Target, a DUF3846 domain-containing protein: MGVQAVKIDTEGVATVVDLGENTLKGFYEHIGCQWVDVVRLDPAKGFDMWIDDEGAVLAEPVLNVVATGIARQHGFDWQPYFGTVVFAASNDEGDTIDLPEEDRERLLAISKRWQEAPAR

Starting nanobody, numbered sequentially along the chain: QVQLVESGGGLVQAGGSLRLSCAASGSISGINDAGWYRQAPGKQRELVATILSDGDTNYADSVKGRFTISRDNAKNTVYLQMNSLKPEDTAVYYCRHQQLERLEVVSYWGQGTQVTVSS

Computed backbone of the complex, before any changes:
């Protein structure tokens, strides 16, 4: 049984995903990239955002408005984020573990509100 | 700390072949993914090929079928076999390694090796 996380694509759609037992490979697959990076949004809680390491430098970078907004809420307000991202939890040893239900529900709700926005 | 040393570049006629090597030295831990980039004069650096620690590979469309990336883990070396070279393959080729351990992502780059393909 794999590790549960939440993917948010560049259209703002959040999906609960299973990273599998090899979580790094799960990140590559769900993000759709060759190189990953991790943004430690809340290190004390172990709440992380995994991204395409080269998302901003691709020939056709696609801004991820929802992910960028979530990062800003956690104090990461100096850069935009591009491409599909995956939110995941980690333990004190740096292992990726199941994203708590509360966090999964919050991310899904953020996506739903974004999808229902009038200017969409 | 990891140091990367590239070799195997040079001048070759169109249709020829070259094999690039990227030898990594130093302490290697965690997952060690590798790849090759190239940058031609006046152009942005572009990804050419990648190879993950488990052997999975990926290629830019412009080199598929002509280039092959491989690795020799015993030597900590990554290779790029370049066949059927074209003048548009002329560039400085850079090796990249990425290590991930305990949520720490570190990338290392080589200094580059020139590949020149004459018509």
């Amino acid at each position: 049984m794999g590790v549960q996380a939440v993917k948010i694509d560049t259209e703002g759609v959040a999906t609960v995903v299973d990273l599998g037992e090899n979580t790094l490979k799960g990140f590559y697959e769900h993000i759709g990239c060759q190189w990953v990076d991790v943004v430690r949004l809340d290190p004390a809680k172990g709440f992380d955002m995994w991204i395409d390491d080269e998302g901003a430098v691709l020939a056709e970078p696609v801004l991820n408005v929802v992910a960028t907004g979530i990062a800003r809420q956690h104090g990461f307000d100096w850069q935009p984020y591009f491409g599909t991202v995956v939110f995941a939890a980690s333990n004190d040893e740096g292992d990726t573990i199941d994203l708590p239900e509360e966090d999964r529900e919050r991310l899904l709700a953020i996506s739903k509100r974004w999808q229902e926005a009038p200017a969409r | 700390q990891v140091q990367l040393v590239e070799s195997g570049g040079g001048l070759v006629q169109a249709g020829g072949s070259l094999r690039l090597s990227c030898a990594a030295s130093g302490s290697i831990s965690g997952i060690n993914d590798a790849g090759w980039y190239r940058q031609a004069p006046g152009k942005q650096r572009e990804l050419v090929a990648t190879i993950l620690s488990d052997g999975d590979t990926n290629y830019a469309d412009s080199v598929k079928g002509r280039f092959t990336i491989s690795r020799d883990n015993a030597k900590n070396t990554v290779y790029l076999q370049m066949n059927s070279l074209k003048p548009e393959d002329t560039a400085v080729y850079y090796c990249r390694h990425q290590q991930l351990e305990r949520l720490e992502v570190v990338s290392y780059w080589g200094q580059g090796t020139q590949v020149t393909v004459s018509s």

All structures and outcomes here were predicted by computation, and none was confirmed by experiment.

## Mutant 1

The predicted effect of D56G, N58K and R96L on binding was a large decrease. In the binder's CDR2, Asp56 had formed a salt bridge with target Lys25, and Asn58 a hydrogen bond with target Gln34. In CDR3, Arg96 had rested on target Trp35 and paired with the acidic Asp53 and Glu54. The mutant could not be placed reliably on the target, plausibly because glycine and leucine cannot form salt bridges.

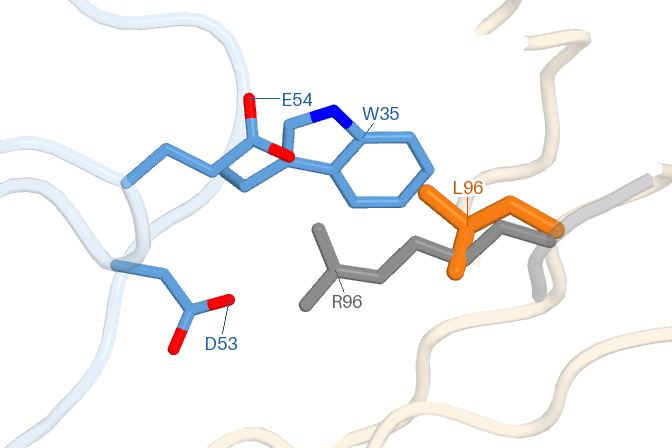
R96L overlaid on the earlier pose, with the old side chain gray, the new one orange, and target Trp35, Asp53 and Glu54 blue. These views use one predicted model apiece and draw its polar contacts as dashes; the text follows the consensus of the predictions, so the two can differ.

## Mutant 2

For binding the target, G35Y with L103F was predicted to be highly detrimental. Binder Gly35 (CDR1) had grazed target Trp35, while Leu103 (CDR3) had nestled among target Val38, Arg40, Trp50 and Gly94. No convincing complex emerged, and either new ring may have been too bulky.

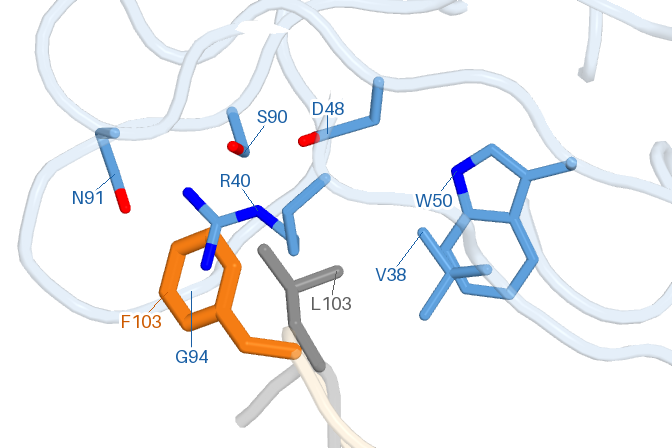
L103F overlaid on the earlier pose, near target Val38, Arg40 and Trp50.

## Mutant 3

I31V, T50Y and L103A in the binding loops strongly disfavored predicted binding. Binder Ile31 had touched target Leu24, and Thr50 had hydrogen-bonded to target Gln34. With no dependable pose, crowding at position 50 and lost packing at 31 or 103 were all possible causes.

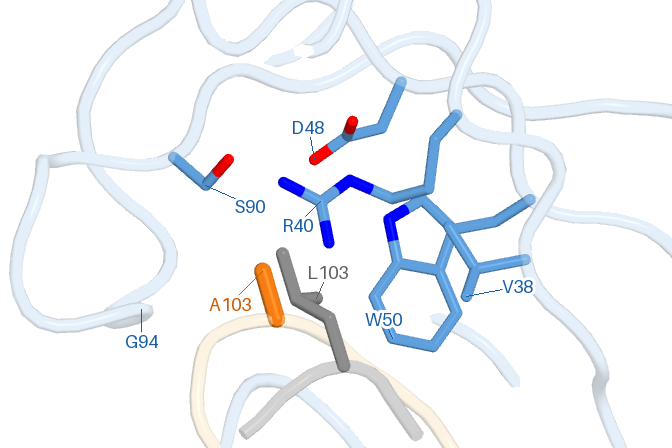
L103A near target Val38, Arg40 and Trp50.

## Mutant 4

Computed binding fell sharply with R96Q and R102E, and the binder's placement became uncertain. Glutamine lacked the charge with which binder Arg96 had engaged target Asp53 and Glu54. Binder Arg102 had skimmed target Asp92 and Glu93, which might repel a glutamate.

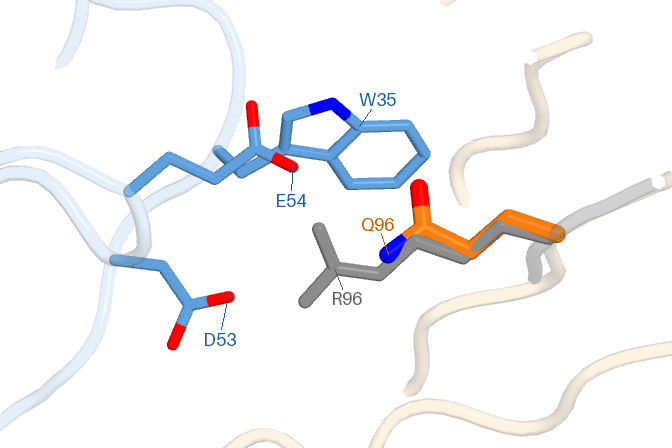
R96Q overlaid on the earlier pose, near target Trp35, Asp53 and Glu54.

## Mutant 5

As far as predicted binding went, A34V, G35S and L103I were very harmful. Binder Ala34 and Gly35 had lain just within reach of target Trp35, perhaps with little room to grow. Isoleucine branches closer to the backbone than leucine and may have fitted poorly at 103, but there was no trustworthy complex to check.

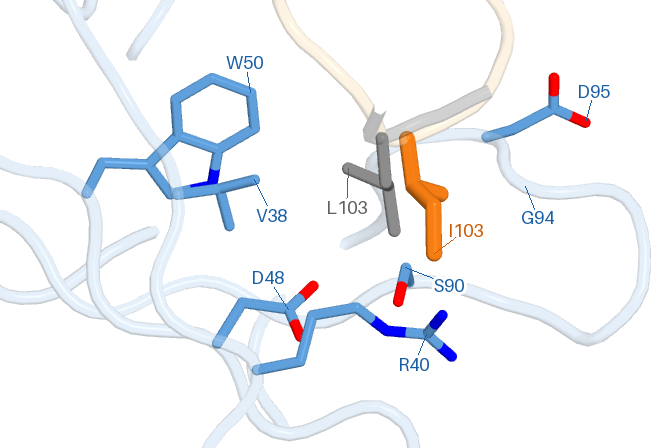
L103I near target Val38, Arg40 and Trp50.

## Mutant 6

L100Q and R102H in CDR3 were predicted to weigh heavily against binding, and gave no settled pose. Binder Leu100 had lain against target Leu24 and Trp50, a hydrophobic surface probably ill suited to a polar amide. Losing Arg102's charge near target Asp92 and Glu93 may also have mattered.

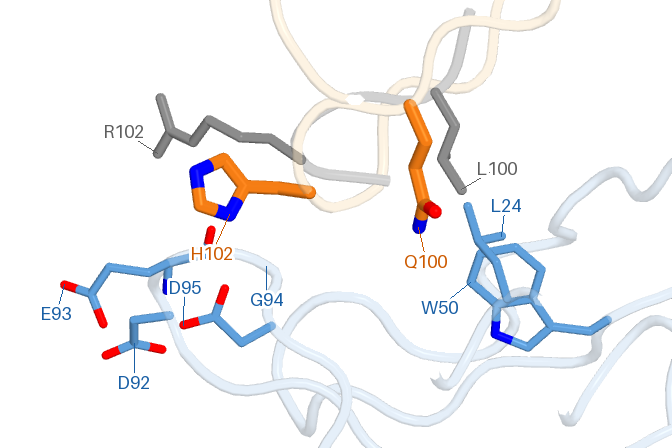
R102H and L100Q near target Leu24, Trp50, Asp92 and Glu93.

## Mutant 7

The computed effect of D33N and V106T on binding was a large increase. In CDR1, Asn33 kept aspartate's hydrogen bond to target Tyr28 and also packed against that residue, perhaps because a neutral amide sits more easily beside an aromatic ring. Binder position 106 made no lasting contact before or after, though an indirect contribution remained possible. This mutant replaced the starting design as the current lead.

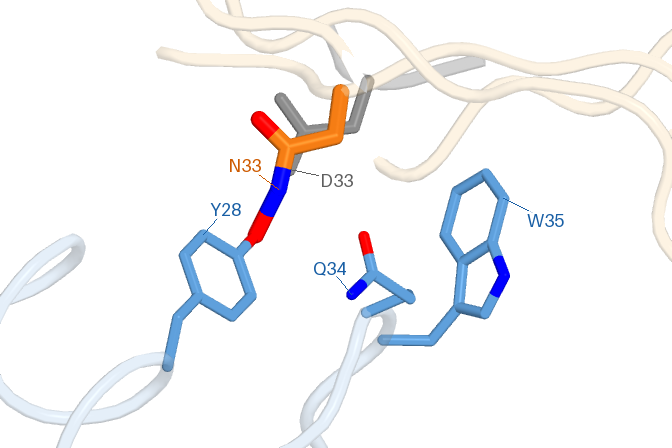
D33N near target Tyr28, Gln34 and Trp35.

## Mutant 8

In terms of modelled binding, A34I, Q98R and V105G were severely detrimental. Binder Gln98 had leaned on target Trp35 and hydrogen-bonded to the backbone of Val36, a geometry the longer arginine might not reproduce. Binder Ala34 and Val105 had made only glancing contacts, but neither change could be cleared, and no credible pose was found.

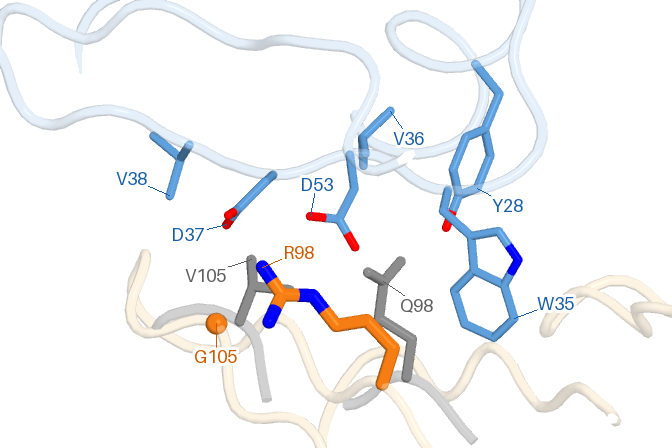
Q98R and V105G near target Trp35, Val36, Asp37 and Val38.

## Mutant 9

T50Y and V105N in the binding loops strongly disfavored computed binding, leaving the complex unresolved. Binder Thr50 had fitted against target Gln34 and Trp35, where tyrosine may be too large, consistent with mutant 3. Asn105 also put a polar group where valine had brushed the target strand from Val36 to Val38.

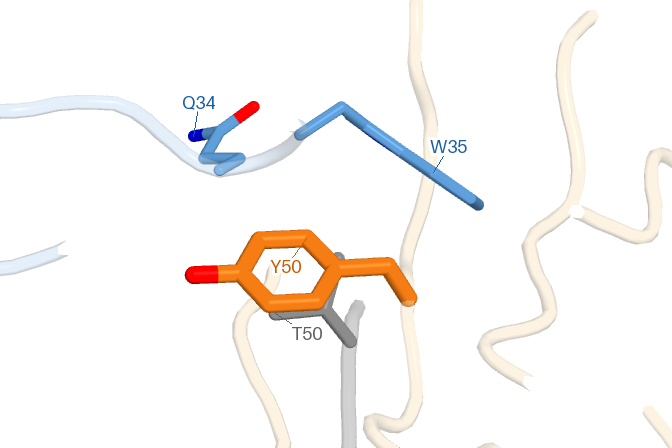
T50Y near target Gln34 and Trp35.

## Mutant 10

Predicted binding increased with R102G, V105I and S107N. Binder Ile105 packed along target Val36, Asp37 and Val38, which the shorter valine had scarcely reached. Binder Gln98 gained packing on target Val36, and Asn107 came within reach of target Asp53. These gains apparently outweighed losing Arg102's hydrogen bonds to the target backbone at Asp92 and Glu93, and Leu103's packing on target Gly94. All three changes entered the current lead.

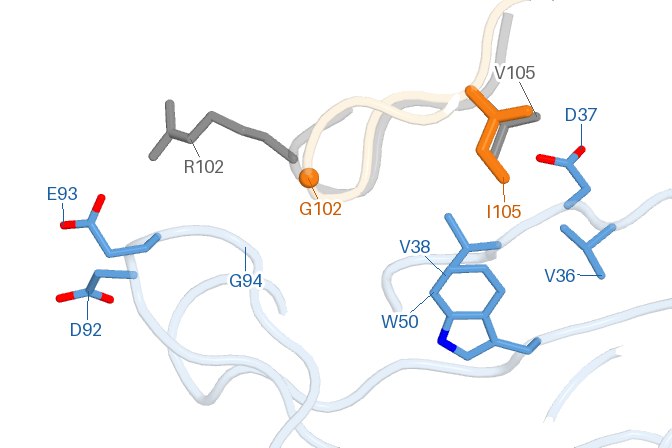
V105I and R102G near target Val36, Asp37, Val38, Asp92 and Glu93.

## Mutant 11

For binding the target, N33L, D56E and L100F were predicted to be beneficial. In the current lead, binder Asn33 had shifted to touch target Trp35 and hydrogen-bond to the Gln34 backbone; leucine kept only the packing. Binder Glu56 preserved the salt bridge to target Lys25 and added packing, while Phe100 lay against target Leu24 and Val36 instead of Leu24 and Trp50.

Binder Ile105 now met target Trp50, so the hydrophobic patch may have been better covered, although binder Asn32, Leu52 and Gln98 each lost some packing. This mutant became the current lead.

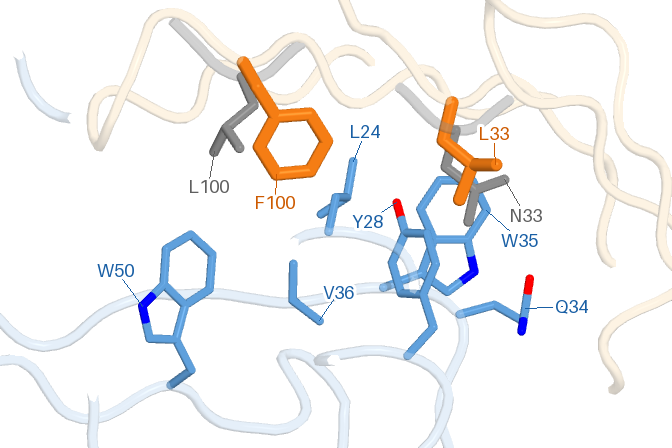
L100F and N33L near target Leu24, Trp35, Val36 and Trp50.

## Mutant 12

I31S, L33D and E104N in the binding loops disfavored predicted binding. Binder Asp33 recovered the hydrogen bond to target Tyr28 but gave up leucine's packing on target Trp35, again suggesting that an uncharged residue suited this spot. Binder position 31 still only grazed target Leu24, and 104 still had no stable contact.

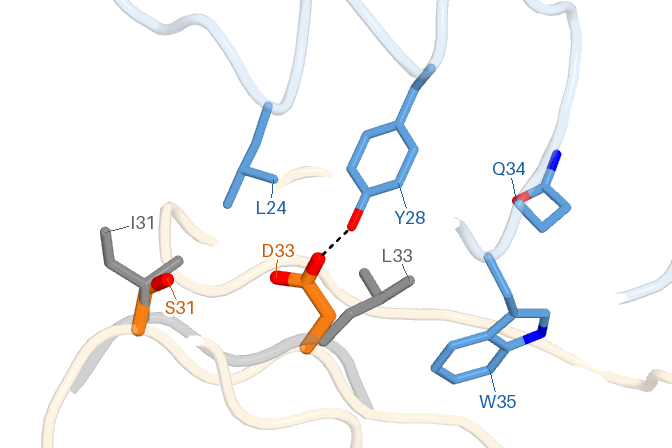
L33D and I31S near target Leu24, Tyr28 and Trp35.

## Mutant 13

Computed binding was essentially unchanged by L33V and E56D. Binder Val33 still rested on target Trp35, and Asp56 kept both the packing and the salt bridge with target Lys25, so the shorter side chains seemed adequate. Binder Leu52 regained target Tyr28 while Ile105 lost target Trp50. The current lead was kept.

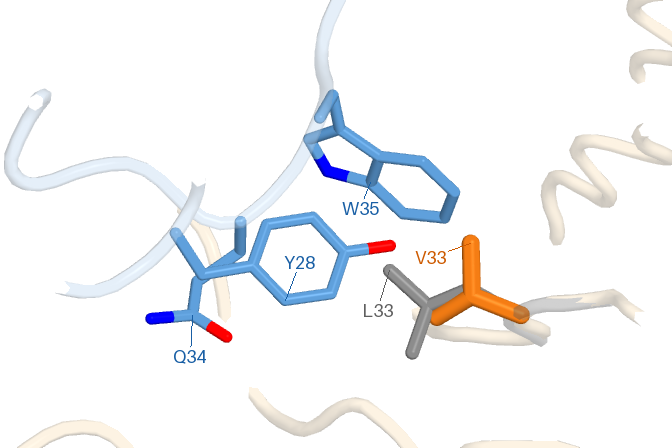
L33V near target Tyr28, Gln34 and Trp35.

## Mutant 14

As far as predicted binding went, L52S, R96Y and F100W were highly damaging, and no reliable arrangement emerged. Tyrosine could not replace binder Arg96's salt bridges. Serine also offered less surface than Leu52 had to target Lys25, and tryptophan may have overfilled the space by target Leu24 and Val36.

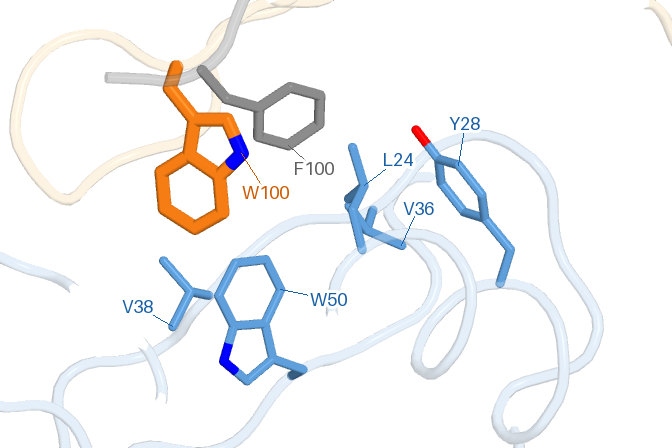
F100W overlaid on the earlier pose, near target Leu24, Val36 and Trp50.

## Mutant 15

I31F, F100L and I105L in CDR1 and CDR3 strongly disfavored modelled binding. Binder Phe31 gained packing on target Asn22, Leu24 and Lys25, Leu100 again met target Leu24 and Trp50, and Leu105 touched target Val36, Asp37 and Trp50. Binder Leu103 lost target Trp50 and framework Gln44 lost target Ala59, but new contacts formed with target Tyr28. The contacts did not explain so large a drop.

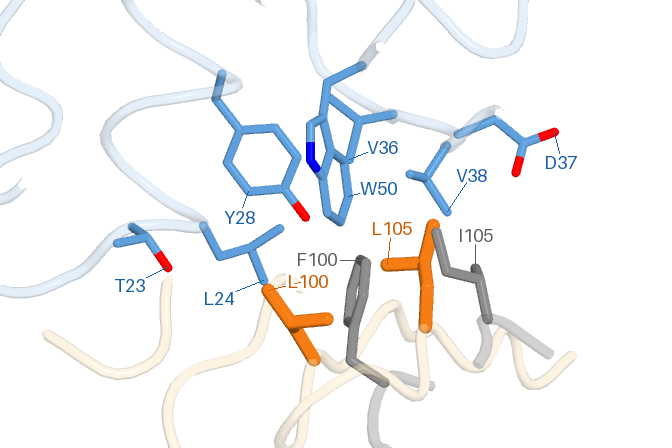
I105L and F100L near target Leu24, Val36, Asp37 and Trp50.

## Mutant 16

The predicted result of R96M and G102L was a steep decrease in binding, with no well-defined pose. Methionine is long and flexible like arginine but has no charge to offer target Asp53 and Glu54. Replacing binder Gly102, at the edge of target Gly94, may also have strained the loop.

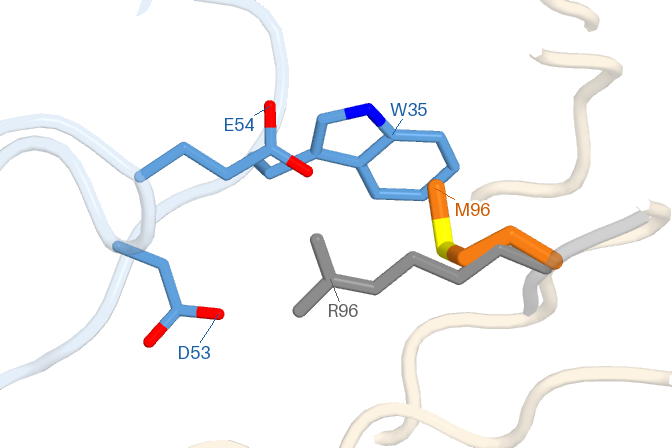
R96M overlaid on the earlier pose, near target Trp35, Asp53 and Glu54.

## Final design

Mutant 11 was the best overall, with far better predicted binding than the start. It differed from the starting nanobody by D33L, D56E, L100F, R102G, V105I, V106T and S107N.

Final sequence: QVQLVESGGGLVQAGGSLRLSCAASGSISGINLAGWYRQAPGKQRELVATILSDGETNYADSVKGRFTISRDNAKNTVYLQMNSLKPEDTAVYYCRHQQFEGLEITNYWGQGTQVTVSS

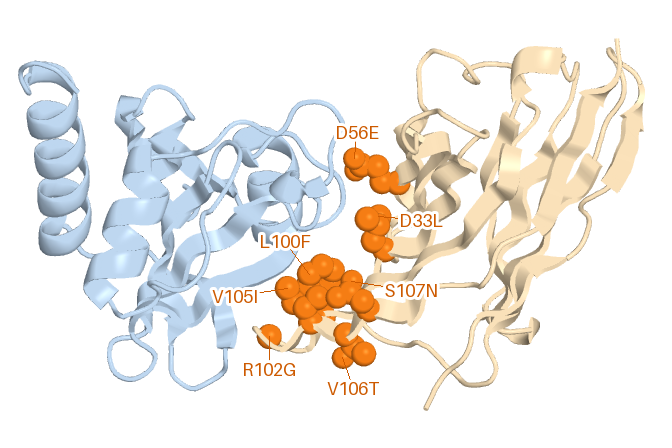
The final complex, with the target pale blue, the binder pale orange and side chains that differ from the start as orange spheres.

## What the predictions favored

The predictions favored a binder that surrounded target Trp35 and matched the charges nearby. Binder Leu33, Leu47, Arg96 and Gln98 all lay against that tryptophan. Binder Arg96 paired with target Asp53 and Glu54, Arg45 with target Glu54, and the acidic residues at binder positions 54 and 56 with target Lys25. Hydrogen bonds ran from binder Thr50 to target Gln34 and from Gln98 to the backbone of target Val36. Position 33 fared best uncharged, and valine there with aspartate at 56 did about as well as leucine with glutamate.

In CDR3, the favored side chains were hydrophobic: Phe100 against target Leu24 and Val36, with Leu103 and Ile105 against target Trp50. Shape appeared to matter, since mutants with other hydrophobic residues at 103 all fared poorly.

The predictions argued against removing the binder's charge at 96, enlarging 34, 35 or 50, replacing Gln98 or Leu103, and making 100 or 105 polar. Every mutant combined changes, so each of these preferences is an inference.